Changes to a minibinder against a bacterial HEPN domain-containing protein

The target is a bacterial HEPN domain-containing protein, or possibly one domain of it: MEDEIKGLSQYRLEKAKLDLEAAKLNYENNLYSQSINRSCYAVFHAVRALLSYERFDSKKHSGIISYFNLNYINAGKIDKKFSKILMSAEKIRINTDYLDFYIVSKEDTKKQIENAEEFIIEIENFIKSNYK

The starting design is an 84-residue minibinder: GLAALAKFIGMDEEDLEEWLAEIEEYLPPENYQDMMEELKNAKTAEEALEVLLFYYMIAAILKKSGGKMTPEEAKILIKVMRKQ

In silico complex, binder last:
């Protein structure tokens, strides 16, 4: 039972890392819209990897975000910087889902790769330090 | 206030202020007041966050339309897109 939770978390964290690698590859090929989407997917896979240890899941991003913010950010367990990264990823998702011709700059794309990488590192370190 | 709302939602106060400023830039004052009342009346953090995200979507559509779409039309568009 506990091994299933750890397995799900590891699977989601691996998916986050693969999305980050895809984001970097797309960026290198000047595919900025595709790259920024992958960075956002990476962030959400990473946060869901963390939340699996609480046996929490939601099909709504609002549920994922509110749980993370209340139980990790407001609880003082994770720095508020990472809430800003998660909220930024949601903002980007909204723009790409509802604005088909949303133009994404090279600089914004690079920033979101950096954000996703930083987020994954923090989540992985938090898991290692707080869960077995 | 802003601080109380930020705490209720679980957002950093400065981040919430940035979100609200971006929404206010493109959302007509009447609709902005509607959002603030809905945020105030939300019963859970998730509900409040959903209100914030919904009005952000409206503001984003209005921004992209160059002022040619009404808030009511943006709401209809959001509902249609959510069904797909």
């Amino acid at each position: 039972m506990e091994d299933e939770i750890k397995g799900l978390s590891q699977y989601r964290l691996e998916k986050a890392k693969l999305d980050l690698e895809a984001a970097k590859l797309n960026y290198e090929n000047n595919l900025y819209s595709q790259s920024i989407n992958r960075s956002c997917y990476a962030v959400f896979h990473a946060v869901r990897a963390l939340l699996s240890y609480e046996r929490f899941d939601s099909k709504k991003h609002s549920g994922i975000i509110s749980y993370f913010n209340l139980n990790y950010i407001n609880a003082g367990k994770i720095d508020k910087k990472f809430s800003k990264i998660l909220m930024s990823a949601e903002k980007i998702r909204i723009n790409t889902d509802y604005l088909d011709f949303y133009i994404v700059s090279k600089e914004d794309t690079k920033k979101q790769i950096e954000n996703a990488e930083e987020f994954i590192i923090e989540i992985e370190n938090f898991i290692k330090s707080n869960y077995k | 206030g802003l601080a109380a709302l930020a705490k209720f939602i679980g957002m950093d106060e400065e981040d919430l202020e940035e979100w609200l400023a971006e929404i206010e830039e493109y959302l007509p004052p009447e609709n902005y007041q509607d959002m603030m009342e809905e945020l105030k009346n939300a019963k859970t953090a998730e509900e409040a966050l959903e209100v914030l995200l919904f009005y952000y979507m409206i503001a984003a559509i209005l921004k992209k339309s160059g002022g040619k779409m009404t808030p009511e039309e943006a709401k209809i568009l959001i509902k249609v897109m959510r069904k797909q």

All structures and effects described here come from computer prediction rather than measurement, and real binding may differ.

1. Should p.Asp15Gly be a priority when choosing which binders to make? Result: No particular reason; predicted binding is about the same. Asp15, in binder helix 2, only grazes target Lys84 and Met87, and glycine makes no lasting contact. Binder Asp12 and Glu18 also lose their salt bridges, apparently at little cost. The starting design remains the template, the best design so far and the basis for the next mutant.

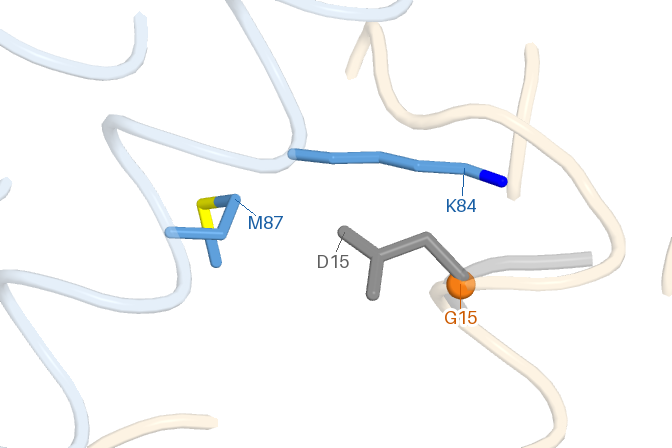
The p.Asp15Gly site beside target Lys84 and Met87, with old side chains in gray, new ones in orange and target residues in blue. These views use one predicted model apiece and draw its polar contacts as dashes; the text counts only contacts that most of the models share.

2. True or false: p.Trp19Tyr + p.Tyr56Phe weakens binding. Result: True; it is predicted to be much weaker, and the template stays. Binder Tyr19 keeps tryptophan's contacts with target Met87 and Lys91 and adds hydrogen bonds to their backbone. In binder helix 4, Phe56 still lies against target Lys91 and Ile94 but lacks the hydroxyl that bonded to Asn95. The smaller ring at 19 or the missing hydroxyl could be responsible.

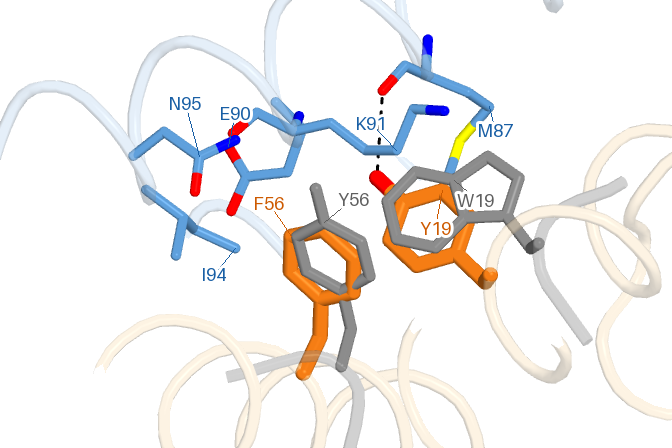
The changes p.Trp19Tyr + p.Tyr56Phe among target Met87, Glu90, Lys91, Ile94 and Asn95.

3. Is p.Asp15Asn + p.Glu18Ser + p.Glu22Asp better, worse or tied? Result: A predicted tie, so the template stays. Binder Asn15 settles against target Lys84, Ser18 gives up glutamate's salt bridge to that lysine, and the shorter Asp22 still pairs with target Lys91. As in mutant 1, the Glu18 bridge appears dispensable.

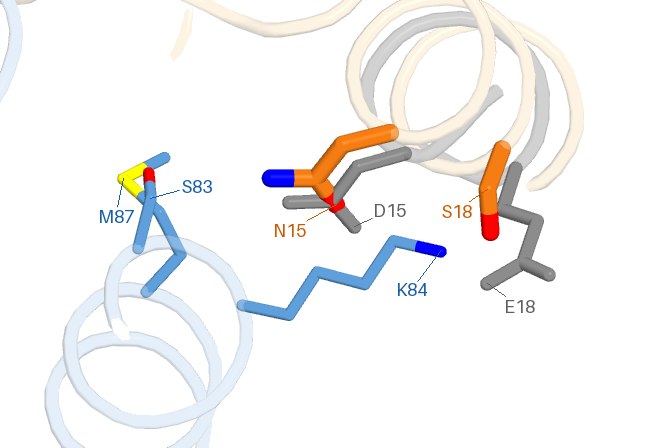
The changes p.Asp15Asn + p.Glu18Ser near target Ser83, Lys84 and Met87.

4. Should p.Leu49Met + p.Leu53Lys be a priority? Result: No; predicted binding falls sharply, and neither change is kept. In binder helix 4, Met49 retains leucine's contacts with target Ser62, Ile65 and Met87. Lys53 still touches target Glu90 and Ile94, adding a salt bridge to Glu90 and a hydrogen bond to Ser62, but its charge lies near target Arg93. Repulsion and the cost of burying a charge may outweigh the new bonds.

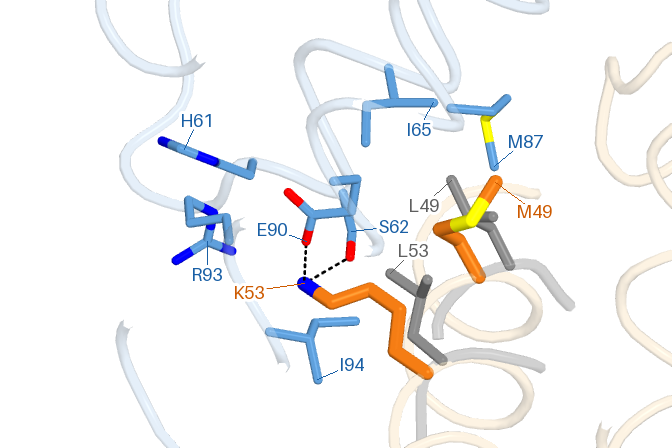
The changes p.Leu49Met + p.Leu53Lys with target Ser62, Ile65, Met87, Glu90, Arg93 and Ile94.

5. True or false: p.Ile9Thr + p.Leu53Phe weakens binding. Result: False; it is predicted to be stronger, and this mutant becomes the template. In binder helix 1, Ile9 only brushed target Leu70, whereas the Thr9 backbone takes over from Gly10 in bonding to target Asn69. Binder Phe53 keeps leucine's contacts with target Glu90 and Ile94 and also reaches Ser62, Ile65 and Met87. The ring plausibly fills this largely nonpolar patch better, though neither change is tested alone.

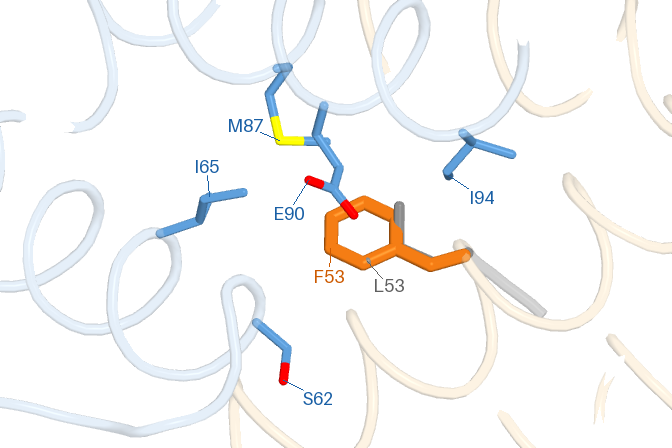
The change p.Leu53Phe among target Ser62, Ile65, Met87, Glu90 and Ile94.

6. Tag p.Glu50Ile + p.Tyr56Glu + p.Leu77Asp as better, worse or tie. Result: Much worse in the prediction; the template stays. Binder Ile50 cannot make glutamate's salt bridge to target Lys60 or its hydrogen bond to Ser62. Binder Glu56 touches target Lys91 but loses Ile94 and Asn95. Position 77, in binder helix 5, has no stable contact before or after. The losses at 50 and 56 are the likelier causes.

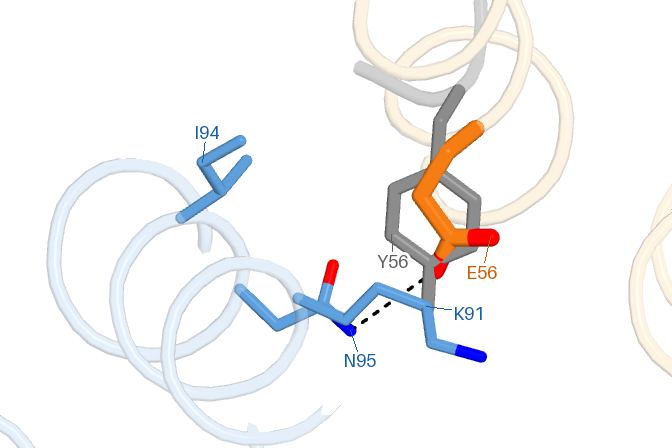
The change p.Tyr56Glu beside target Lys91, Ile94 and Asn95.

7. Is p.Glu50Val + p.Phe53Tyr + p.Ile61Leu worth prioritizing? Result: No; binding is expected to drop steeply, so the template stays. Binder Val50 again forfeits the bonds to target Lys60 and Ser62. Binder Tyr53 bonds to the backbone of target Met87 but leaves Ser62, and binder Tyr56 loses touch with target Ile94. Binder Leu61 gains a contact with target Leu99, which evidently cannot compensate.

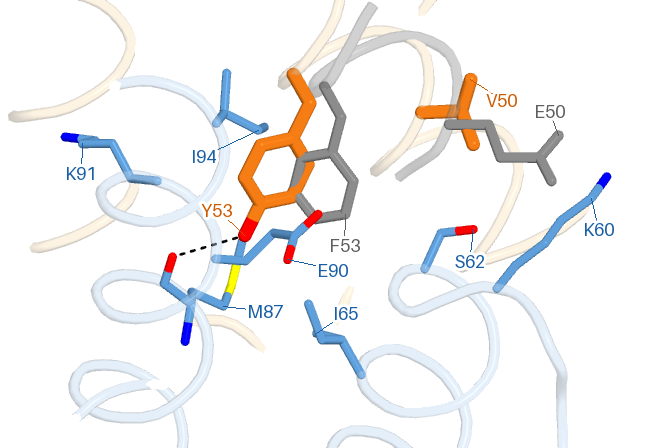
The changes p.Glu50Val + p.Phe53Tyr with target Lys60, Ser62, Ile65, Met87, Glu90 and Ile94.

8. True or false: p.Phe53Met + p.Tyr56Ala weakens binding. Result: True; predicted binding is far weaker, and both changes are discarded. Binder Met53 keeps only target Glu90 from phenylalanine's broad patch, and Ala56 is too short to reach target Lys91, Ile94 or Asn95. Removing both rings probably leaves the center of the interface poorly filled.

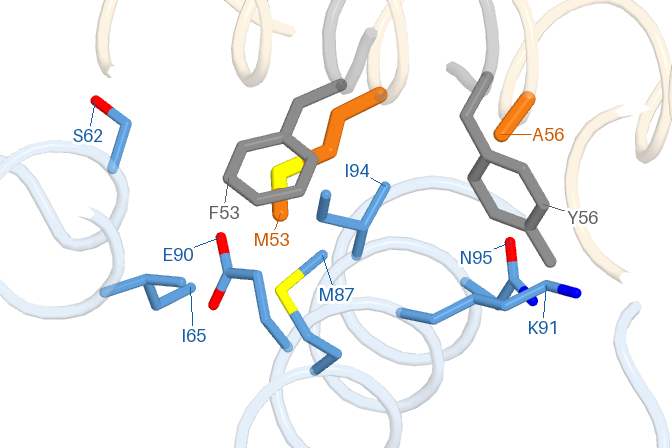
The changes p.Phe53Met + p.Tyr56Ala near target Ile65, Met87, Glu90, Lys91, Ile94 and Asn95.

9. Is p.Lys64Glu better, worse or tied? Result: Better in the prediction, and it joins the template. Lys64, in binder helix 4, rested against Leu99 in a target loop. Glutamate keeps that contact, adds target Phe101, and hydrogen-bonds to the backbone of Asp100 and Phe101. A carboxylate can accept bonds from backbone NH groups, which lysine's amine cannot, and this seems to outweigh the nearby negative charge of Asp100.

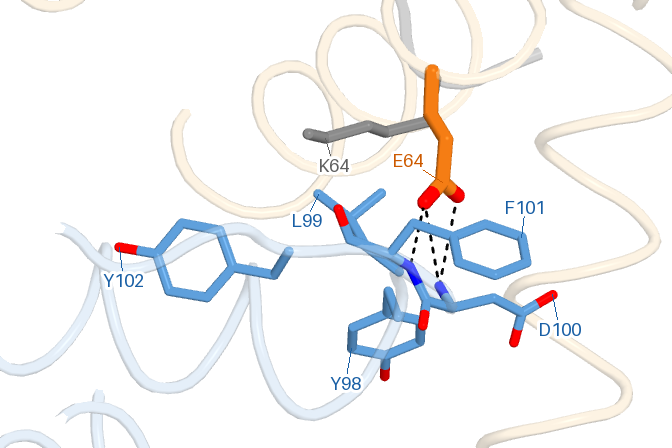
The change p.Lys64Glu against the target stretch from Tyr98 to Tyr102.

10. Should p.Thr9Ser + p.Asp12Trp + p.Trp19Leu be a priority? Result: No; modelled binding falls a long way, and the template stays. Binder Ser9 hands the backbone bond with target Asn69 back to Gly10. In the adjoining binder loop, Trp12 lies against target Ile73 and Lys80 but loses aspartate's salt bridge to Lys80. Binder Leu19 loses target Met87 and scarcely reaches Lys91, a plausible contributor to the drop.

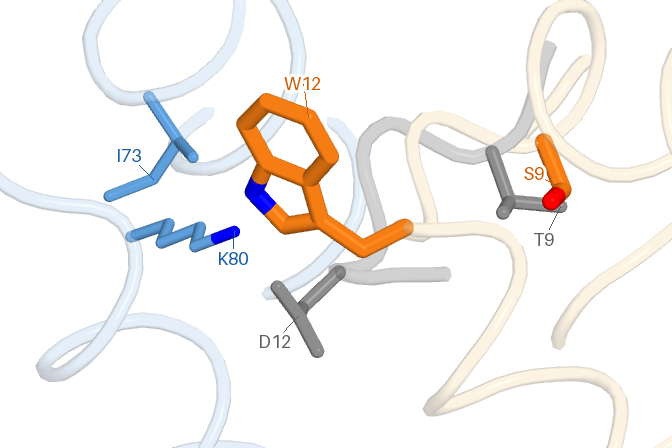
The changes p.Thr9Ser + p.Asp12Trp, with target Ile73 and Lys80.

11. True or false: p.Glu18Leu + p.Phe53Tyr weakens binding. Result: True, by a wide predicted margin; the template stays. Binder Leu18 loses the salt bridge to target Lys84, Tyr53 loses target Ile65, and binder Glu50 no longer pairs with target Lys60. Since mutants 1 and 3 tolerate losing the Glu18 bridge, suspicion falls on Tyr53, whose hydroxyl may fit the patch poorly.

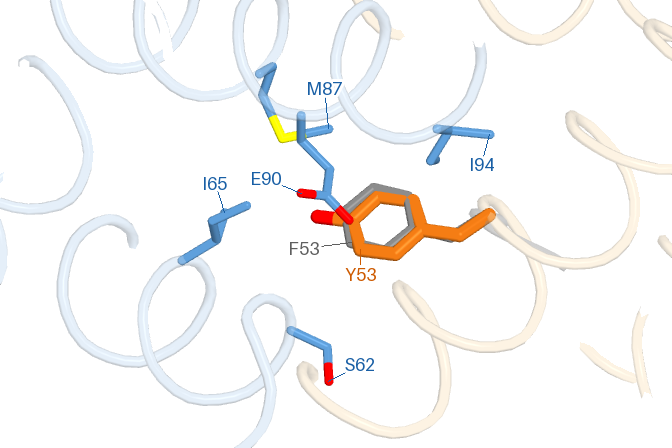
The change p.Phe53Tyr among target Ser62, Ile65, Met87, Glu90 and Ile94.

12. Tag p.Glu50Asp as better, worse or tie. Result: A predicted tie; the template keeps Glu50. Aspartate sits less snugly against target Ser62 but preserves the hydrogen bond to it and the salt bridge to target Lys60. The carboxylate seems to matter more than side-chain length.

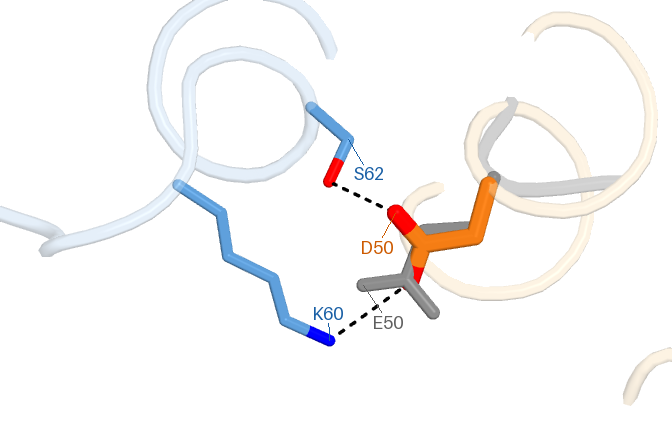
The change p.Glu50Asp beside target Lys60 and Ser62.

13. Is p.Lys7Arg + p.Trp19Lys + p.Leu49Thr worth prioritizing? Result: No; predicted binding falls, and the template stays. Binder Arg7 loses the backbone bond to target Asn74. Binder Lys19 still touches target Met87 and Lys91 but brings a like charge close to the latter. Binder Thr49 keeps target Ile65 and exchanges Ser66 for Ser62. Binder Thr9, Glu18 and Glu50 also lose polar bonds, so no single cause stands out.

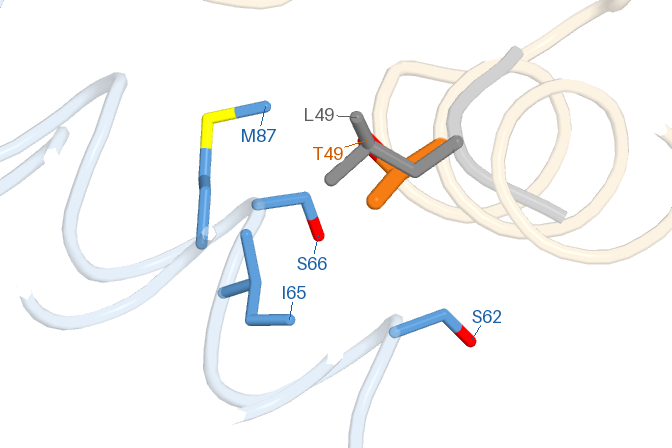
The change p.Leu49Thr near target Ser62, Ile65, Ser66 and Met87.

14. True or false: p.Trp19Phe + p.Glu24Lys weakens binding. Result: True; it is computed to be much weaker, and the template stays. Binder Phe19 touches target Met87 and Lys91 as tryptophan did, while position 24 stays clear of the target. Binder Lys7 and Thr9 lose their backbone bonds to target Asn74 and Asn69. Contacts at the changed positions do not explain the drop; the smaller ring or reversed charge may act indirectly.

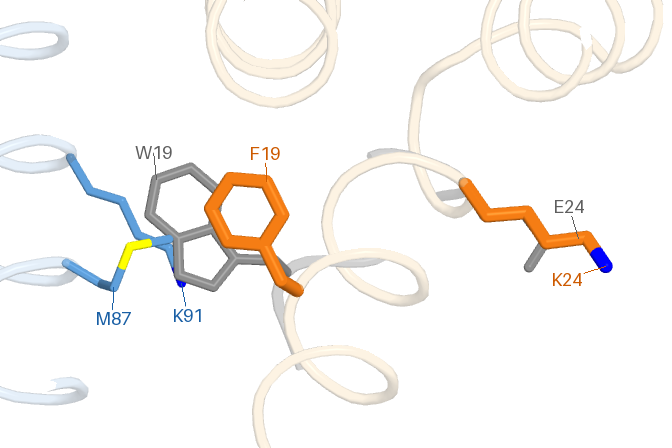
The changes p.Trp19Phe + p.Glu24Lys, with target Met87 and Lys91.

15. Is p.Met57Ala + p.Leu77Tyr + p.Ile78Val better, worse or tied? Result: Better in the prediction, and all three changes enter the template. Binder Ala57 gives up methionine's contact with target Ile94 but keeps Tyr98. Binder Tyr77 reaches that same tyrosine, which leucine did not; Val78 stays against it, and binder Ile61 joins in. Smaller side chains and a new ring may together cradle target Tyr98 better, though their shares cannot be separated.

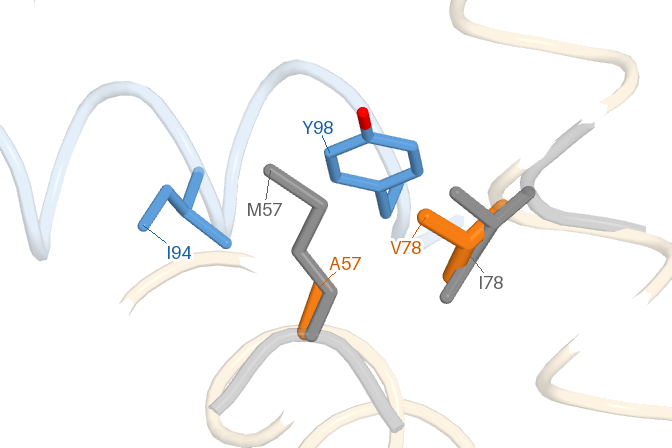
The changes p.Met57Ala + p.Ile78Val beside target Ile94 and Tyr98.

16. Should p.Lys7Ser be a priority? Result: No particular reason; expected binding barely shifts, and the template keeps Lys7. Binder Ser7 makes the same backbone bond to target Asn74, so lysine's long side chain seems unnecessary for it.

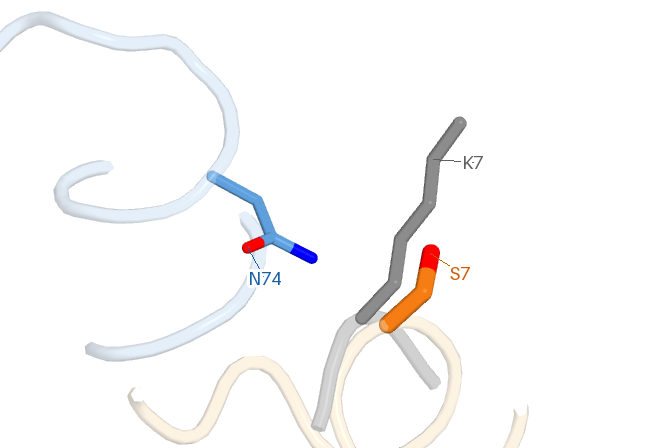
The change p.Lys7Ser beside target Asn74.

The best design overall is mutant 15, carrying p.Ile9Thr + p.Leu53Phe + p.Met57Ala + p.Lys64Glu + p.Leu77Tyr + p.Ile78Val. It is predicted to bind far better than the starting design, with a confidently modelled interface.

Its sequence is: GLAALAKFTGMDEEDLEEWLAEIEEYLPPENYQDMMEELKNAKTAEEALEVLFFYYAIAAILKESGGKMTPEEAKIYVKVMRKQ

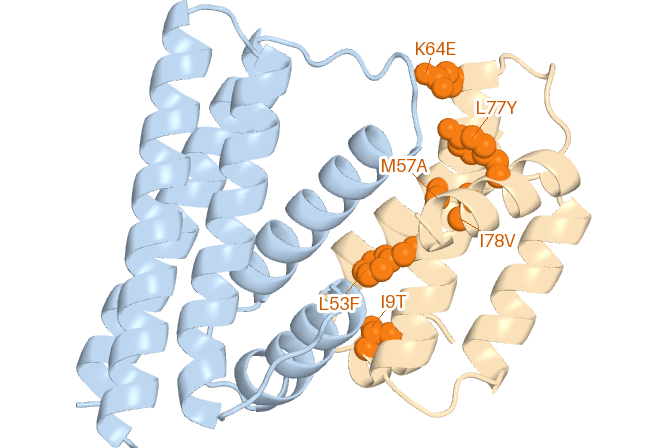
The whole final complex, with the target pale blue, the binder pale orange and side chains that differ from the start as orange spheres.

The predictions favor three binder aromatics at the center: Phe53 across target Ile65, Met87 and Ile94; Tyr56 against target Lys91 and Ile94, bonding to Asn95; and Trp19 over target Met87 and Lys91. Binder Leu49 adds nonpolar contact with target Ile65. On one flank, they favor binder Glu64, the only gain shown by a single change, to engage the backbone of target Asp100 and Phe101, and a cluster of binder Ala57, Ile61, Tyr77, Val78 and Met81 around target Tyr98. Binder position 50 suits either acidic side chain near target Lys60 and Ser62. Binder Lys7 and Thr9 meet target Asn74 and Asn69 through their backbone, while positions 7, 15, 18 and 22 tolerate some smaller side chains.

The predictions argue against replacing Trp19 or Tyr56, putting lysine, methionine or tyrosine at 53, or making position 50 nonpolar, although each was tried only alongside other changes. Extra hydrogen bonds or salt bridges do not rescue mutants that disturb the aromatic center.